Substitutions in a minibinder against a bacterial pyrophosphokinase

The target was bacterial 2-amino-4-hydroxy-6-hydroxymethyldihydropteridine pyrophosphokinase.

Target sequence: MPVHIALGSNLGCSKKFLEEARKALRELPLKKMKCSSVLKSPPLLEMKQPDFLNQLIWGITSLEAEDLLIKCQAIEKRLGRIREKHWGPRTIDIDIITYGRQVSDSNTLKIPHPEMEKRAFVLIPLRELSPEWTHPVSGLSIDLLLEQWKQLSSEPLPEVLALERV

Starting binder sequence: NREYRARAPYLRRYLRWLGGKARRLARRVEETGSEEAARKLAFALRLIRFARRRYREAMRILRQ

This is the structural model for those sequences.
Amino acid sequence: MPVHIALGSNLGCSKKFLEEARKALRELPLKKMKCSSVLKSPPLLEMKQPDFLNQLIWGITSLEAEDLLIKCQAIEKRLGRIREKHWGPRTIDIDIITYGRQVSDSNTLKIPHPEMEKRAFVLIPLRELSPEWTHPVSGLSIDLLLEQWKQLSSEPLPEVLALERV
Amino acid sequence: NREYRARAPYLRRYLRWLGGKARRLARRVEETGSEEAARKLAFALRLIRFARRRYREAMRILRQ
């Protein structure tokens, strides 16, 4: 089953943390992994917080969506614990964005991710990895979803970073 | 079935979010006469119309 998984981390150890998250996903396994460019987003509402780095991962899983979620949450907890030793309460976010064409709205699992239309740091790399993707519920193309964000969001565009990848 | 049951809650949340954007844009048009806000409002209203059609379709399937 093809999936998109979003990674997010603050700038502190975020490059190394993104590397560890990608490594963990590969070991699930997530086959034929493709990684987007890394994006840097300023914090919302001018909070005195580090910027976030975001990356979208595409791959093929044999896990059911619920089992994939459990695995992603386990990685989150493990890497978040390491981070607490060095920086404060900042955690990694590992979110399932898409799971094939499935639509789910259970208490534990919402697919596609219900906030994806609000997040340029998801939409931009989704367009990069899967330019012909369409939302299974709304039917909107990724181009139109990005236009919707540009027209209706007050947030600045994320910056695309040229970071090393595995 | 379960997949169709998930469509309606998603579309409700999406319509709620679009409605909030449209109300804010409508206030800006009324208060300032901004042509940019008016164009964005028209865009949001087209999306709302489209999403309402999808929502009614999803609810029709649930009721069967």
């Amino acid at each position: 089953m093809p999936v998109h998984i979003a990674l997010g981390s603050n700038l502190g150890c975020s490059k190394k943390f993104l590397e560890e998250a990608r490594k963990a996903l590969r070991e699930l396994p997530l086959k034929k992994m493709k990684c987007s460019s890394v994006l840097k987003s300023p914090p919302l509402l001018e909070m005195k917080q580090p910027d976030f780095l975001n990356q979208l991962i595409w791959g093929i899983t044999s896990l059911e969506a619920e089992d994939l979620l459990i695995k992603c949450q386990a990685i989150e907890k493990r890497l978040g614990r390491i981070r607490e030793k060095h920086w404060g309460p900042r955690t990694i976010d590992i979110d399932i964005i898409t799971y094939g064409r499935q639509v789910s709205d259970s208490n534990t699992l919402k697919i596609p991710h219900p906030e994806m239309e609000k997040r340029a740091f998801v939409l931009i790399p989704l367009r990069e990895l899967s330019p012909e993707w369409t939302h299974p519920v709304s039917g909107l193309s990724i181009d139109l979803l990005l236009e919707q964000w540009k027209q209706l969001s007050s947030e600045p565009l994320p910056e695309v970073l040229a970071l090393e990848r595995v | 079935n379960r997949e169709y049951r998930a469509r309606a809650p998603y579309l409700r949340r999406y319509l709620r979010w679009l409605g909030g954007k449209a109300r804010r844009l409508a206030r800006r048009v009324e208060e300032t006469g901004s042509e940019e806000a008016a164009r964005k409002l028209a865009f949001a209203l087209r999306l709302i119309r489209f999403a309402r059609r999808r929502y009614r379709e999803a609810m029709r399937i649930l009721r069967q």

All structures and binding effects described here were computed, and would need experiments to confirm them.

Candidate 1 placed phenylalanine at Arg54, in the binder's second helix, and was computed to be unfavorable. Arginine had grazed Val137 and Ser138 in a target loop, whereas phenylalanine brushed only Ser138. A flexible, charged side chain probably suited this edge of the interface better than an oily ring with little to lie against. The starting design remained the template, the best design so far and the basis for the next candidate.

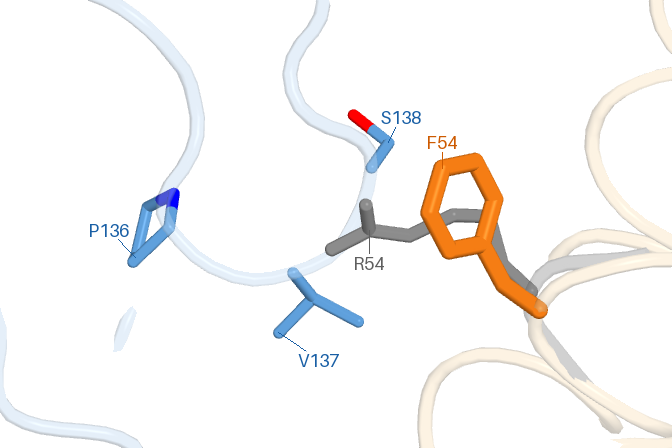
Phenylalanine in place of binder Arg54 near target Pro136, Val137 and Ser138, with the old side chain gray, the new one orange and target residues blue. In every panel, a dashed line is a polar contact in that particular model; the text goes by what most predictions agree on, which may be fewer bonds.

Candidate 2 had glycine in place of Ala6, in the first helix. The computed effect was neutral. Alanine had rested against the target's Val103, Ser104 and Asp105, while glycine kept only faint contact with Val103 and Asp105. Binder Phe50 also lost its packing with target Leu140. These contacts seemed to contribute little, and the template was unchanged.

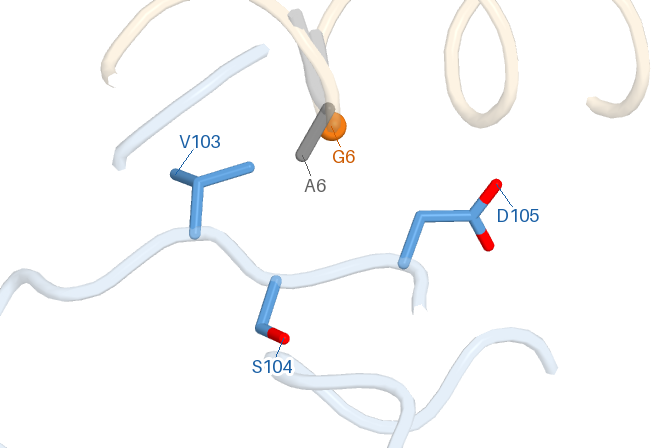
Glycine in place of binder Ala6, with target Val103, Ser104 and Asp105.

Lysine in place of Arg54, in candidate 3, was computed to be favorable. Both side chains were positively charged and only skimmed the target's Val137 and Ser138. Elsewhere, binder Phe43 traded contact with target Leu144 for Leu152. The nearly identical local contacts did not explain the gain. Lys54 entered the template.

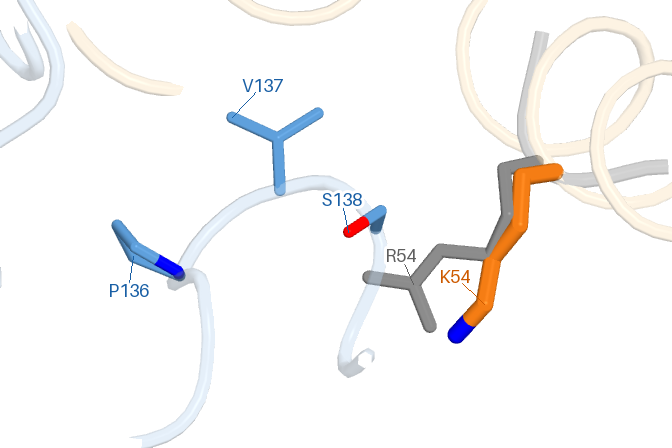
Lysine in place of binder Arg54, with target Pro136, Val137 and Ser138.

Candidate 4 put lysine in place of Arg7 in the first helix and was computed to make no real difference. Either residue could lay its long hydrocarbon stem against target Val137, which may be why they were interchangeable. Binder Phe43 shifted back from target Leu152 to Leu144, and binder Ala6 lost contact with target Asp105. The template kept Arg7.

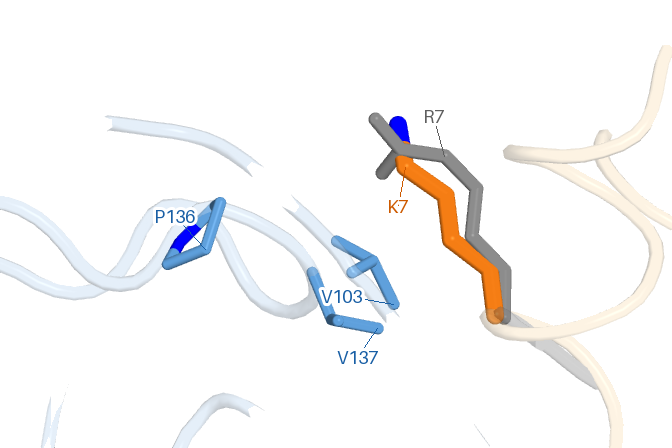
Lysine in place of binder Arg7, with target Val103, Pro136 and Val137.

For candidate 5, with tryptophan in place of Tyr14 in the first helix, the computed effect was favorable. Tyrosine had leaned on target Gln148 and formed a hydrogen bond with it. Tryptophan preserved the bond and extended to the target's Ser138 and Leu140, although binder Phe50 lost contact with Ser138. The larger ring may have helped in this setting by spanning the target's loop and neighboring helix. Trp14 was carried forward.

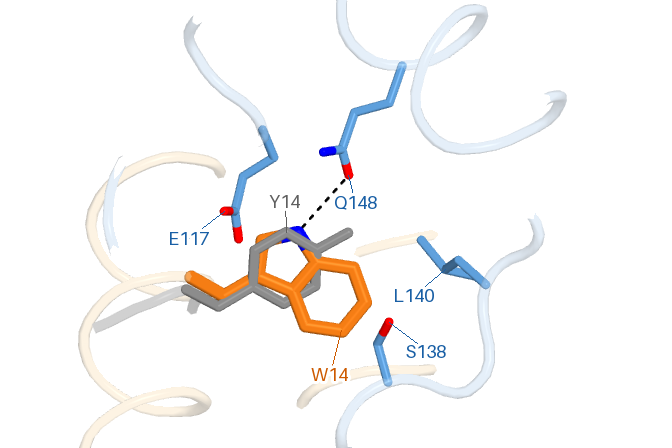
Tryptophan in place of binder Tyr14, with target Glu117, Ser138, Leu140 and Gln148.

Candidate 6 introduced glutamate in place of Leu11, also in the first helix, and was computed to be unfavorable. Both residues lay against target Val137, so the contact survived but its chemistry changed. A carboxylate beside valine would give up some water without gaining a polar partner, a likely cost that leucine avoided. Leu11 stayed.

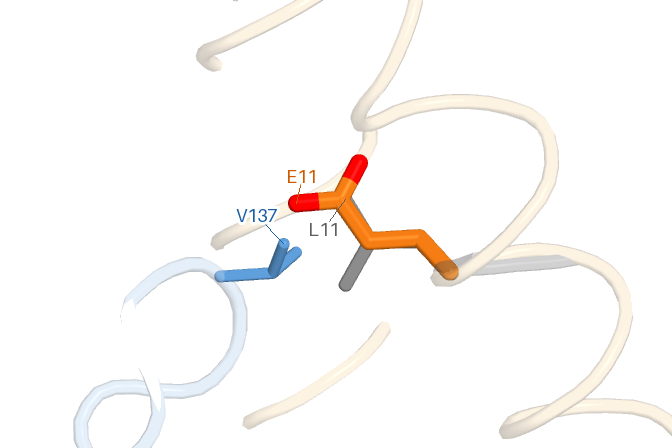
Glutamate in place of binder Leu11, with target Val137.

Candidate 7 combined arginine in place of Pro9, in the first helix, with tyrosine in place of Trp14. Together they were computed to be neutral. Arginine kept proline's contact with target Asp105 and added a hydrogen bond to its backbone. Tyrosine still bonded to target Gln148 but no longer covered Ser138 and Leu140. Binder Leu47 and Phe50 picked up target Leu140 and binder Arg7 reached target Val103, while binder Phe43 and Ala44 lost target Leu152. Gains and losses may have canceled, and neither substitution was retained.

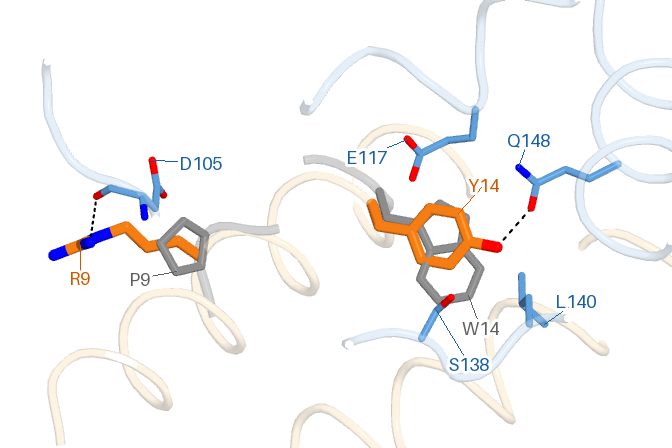
Arginine in place of binder Pro9 and tyrosine in place of Trp14, with target Asp105, Glu117, Ser138, Leu140 and Gln148.

In candidate 8, lysine in place of Leu18 was computed to be strongly unfavorable. From the first helix, leucine had made only light contact with the target's Gln148 and Leu152. With lysine the complex could not be modelled reliably, so its contacts were unknown. Leucine may have filled a sheltered space that was ill suited to a charge. The template was left as it stood.

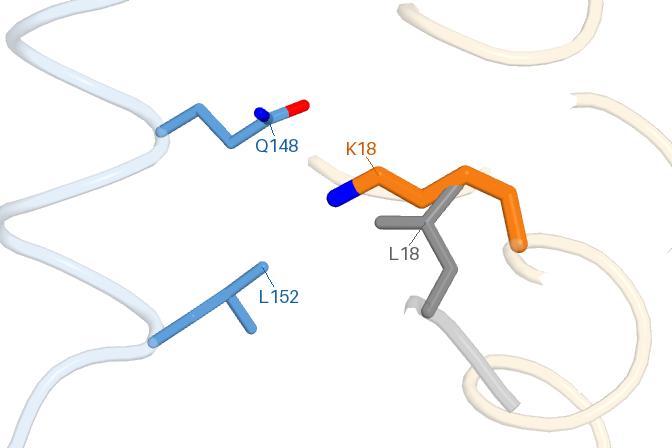
Lysine in place of binder Leu18, with target Gln148 and Leu152.

Serine took the place of Ala6 in candidate 9, with a neutral computed result. It sat against the target's Val103 and Ser104 as alanine had, and its hydroxyl found no hydrogen-bond partner on the target. Taken with the earlier glycine, this suggested that several small residues could serve here. Ala6 was kept.

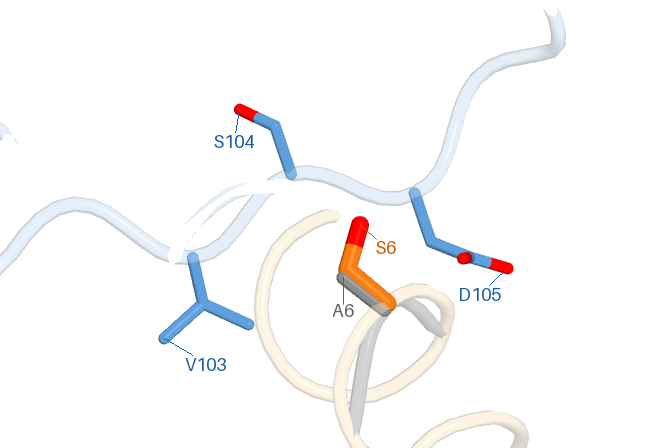
Serine in place of binder Ala6, with target Val103, Ser104 and Asp105.

Candidate 10 carried glutamate in place of Tyr10, in the first helix, and aspartate in place of Lys54. The pair was computed to be strongly unfavorable. Tyr10 had formed a hydrogen bond to target Glu117 and nestled against Glu117, His135 and Val137, whereas Lys54 had only grazed target Val137 and Ser138. No dependable binding arrangement emerged for the candidate. Losing the ring and bringing a negative charge near Glu117 was a plausible cause, but the two substitutions could not be judged separately. Both were dropped.

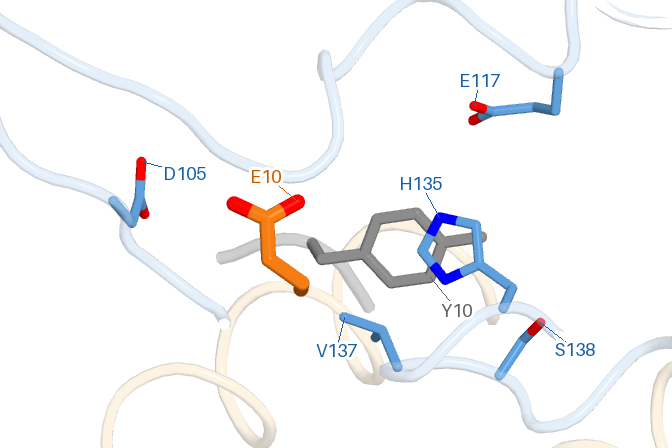
Glutamate in place of binder Tyr10, with target Asp105, Glu117, His135, Val137 and Ser138.

Alanine in place of Pro9 and histidine in place of Phe50 made up candidate 11, which was computed to be favorable. Alanine touched target Asp105 more lightly than proline had, but generally fits a helix better. In the second helix, phenylalanine had only brushed the target's Ser138 and Leu140, while histidine formed a hydrogen bond to the Ser138 backbone. Binder Trp14 gained packing with target Gln148 and binder Leu47 with target Leu140, though binder Phe43 lost target Leu152. The new bond, a steadier helix or both could have accounted for the improvement. Both substitutions joined the template.

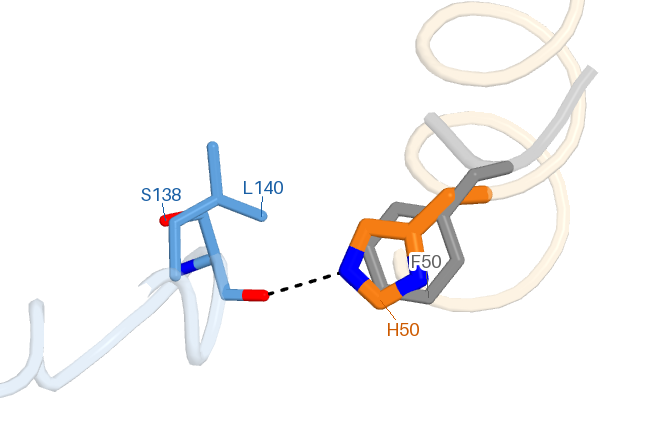
Histidine in place of binder Phe50, with target Ser138 and Leu140.

Candidate 12 returned tyrosine in place of Trp14, this time alone, and was computed to be neutral. Tyrosine gave up the target's Ser138 and Leu140 but held both the packing and the hydrogen bond with Gln148. Tryptophan's earlier advantage therefore seemed to depend on its surroundings, perhaps mattering less once binder His50 engaged Ser138. Trp14 remained in the template.

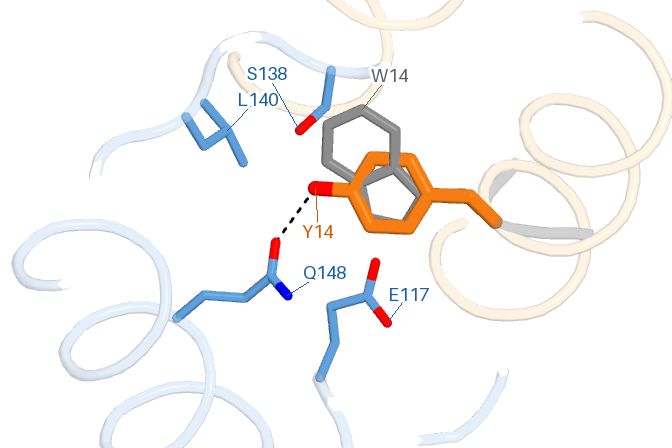
Tyrosine in place of binder Trp14, with target Glu117, Ser138, Leu140 and Gln148.

No appreciable change was computed for candidate 13, which had arginine in place of Lys21 in the first helix. Each side chain lay along target Leu152 and donated a hydrogen bond to its backbone, so either long, basic residue appeared adequate. Binder Phe43 regained contact with the same leucine without evident benefit. Lys21 was retained.

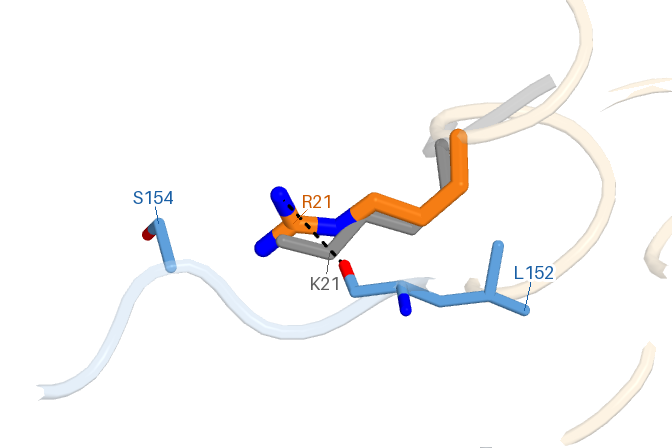
Arginine in place of binder Lys21, with target Leu152 and Ser154.

Candidate 14, with valine in place of Ile61 near the end of the second helix, was computed to be neutral. Neither residue made lasting contact with the target, consistent with a small hydrophobic change having little effect away from the interface. The template did not change.

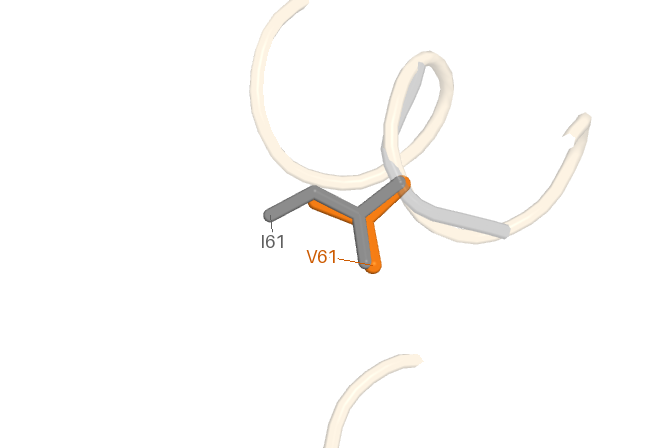
Valine in place of binder Ile61, with no target residue close enough to be drawn.

With phenylalanine in place of Leu18, candidate 15 was computed to be strongly unfavorable. The ring pressed against the target's Gln148 and Leu152, which leucine had only skimmed. However, binder Trp14, one helical turn away, lost its hydrogen bond to target Gln148 and its packing with Ser138 and Leu140. The added bulk probably crowded the tryptophan out of position. Together with the lysine result, this suggested a site sensitive to both size and charge. Leu18 was kept.

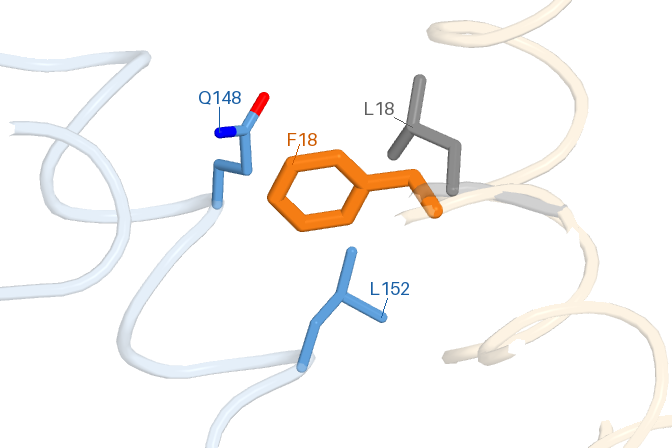
Phenylalanine in place of binder Leu18, with target Gln148 and Leu152.

Candidate 16 paired lysine in place of Arg7 with methionine in place of Leu47, in the second helix. The computed outcome was essentially unchanged. Lysine still lay against the target's Val103 and Val137 but lacked the hydrogen bond that arginine made to the Pro136 backbone in this template. Methionine met target Leu140 and Gln148 more loosely than leucine had. These losses appeared tolerable, and neither substitution was adopted.

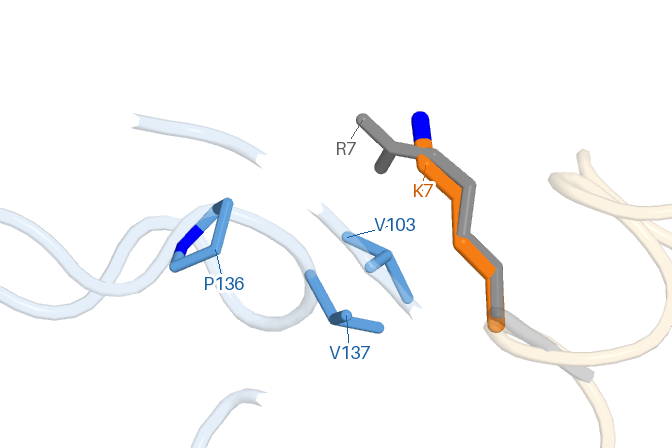
Lysine in place of binder Arg7, with target Val103, Pro136 and Val137.

Candidate 17 had aspartate in place of Tyr10 and arginine in place of Trp17, both in the first helix, and was computed to be strongly unfavorable. Aspartate kept contact with target Val137 but lost His135 and the packing and hydrogen bond with Glu117. Arginine formed a salt bridge with target Glu117 and still touched Lys118, but gave up tryptophan's contacts with Gln148 and Leu152. The binder shifted on the target, and its Phe43 and Leu47 lost target Leu144 and Leu140, respectively. The salt bridge apparently could not make up for the missing aromatic rings, though neither substitution could be singled out. The template stood.

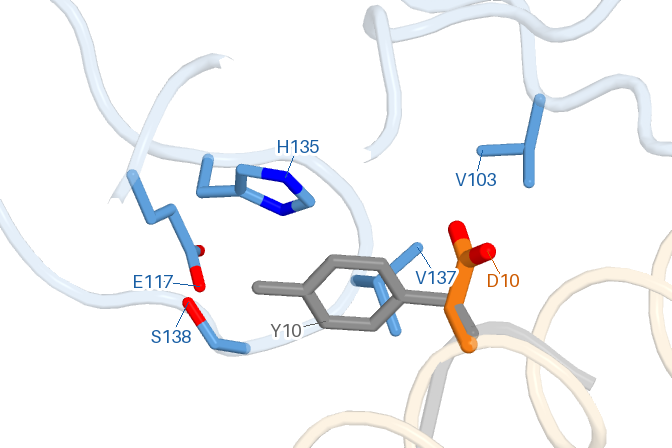
Aspartate in place of binder Tyr10, with target Val103, Glu117, His135, Val137 and Ser138.

The best design overall was candidate 11, which carried Ala9, Trp14, His50 and Lys54. It was computed to be much more favorable than the starting design, and its interface was predicted with confidence.

Final binder sequence: NREYRARAAYLRRWLRWLGGKARRLARRVEETGSEEAARKLAFALRLIRHARRKYREAMRILRQ

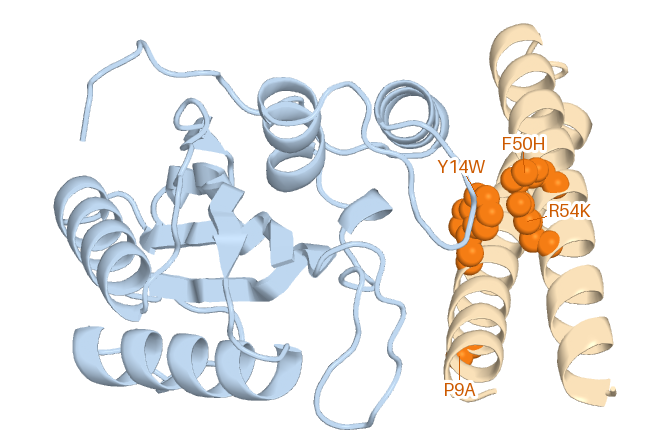
The final complex, with the target pale blue, the binder pale orange and the side chains that differ from the start shown as orange spheres.

The predictions favored a first helix that presented aromatic side chains able to both pack and form hydrogen bonds. Binder Tyr10 met the target's Glu117, His135 and Val137, and Trp14, or tyrosine in the later template, engaged target Gln148. Binder Trp17 covered the target's Lys118, Gln148 and Leu152. Leucine was preferred at binder position 11, against target Val137, and at position 18, beside Trp14. Around this center, small residues suited binder position 6, and either lysine or arginine suited positions 7 and 21. Binder Arg13 formed a salt bridge with target Asp105, although it was never varied.

On the second helix, binder Lys40, Phe43, Ala44 and Leu47 together covered the target from Leu140 to Leu152, and of these only Leu47 was varied. Lysine was the favored residue at binder position 54. His50 supplied a hydrogen bond to the target's Ser138 backbone, but its predicted benefit was seen only alongside Ala9.

The predictions argued against a negative charge at binder position 11, lysine or a bulky ring at 18, and phenylalanine at 54. They also disfavored both combinations that replaced Tyr10 with an acidic residue. Added contacts were not enough for a predicted gain when they came at the expense of the central aromatic residues' hold on the target.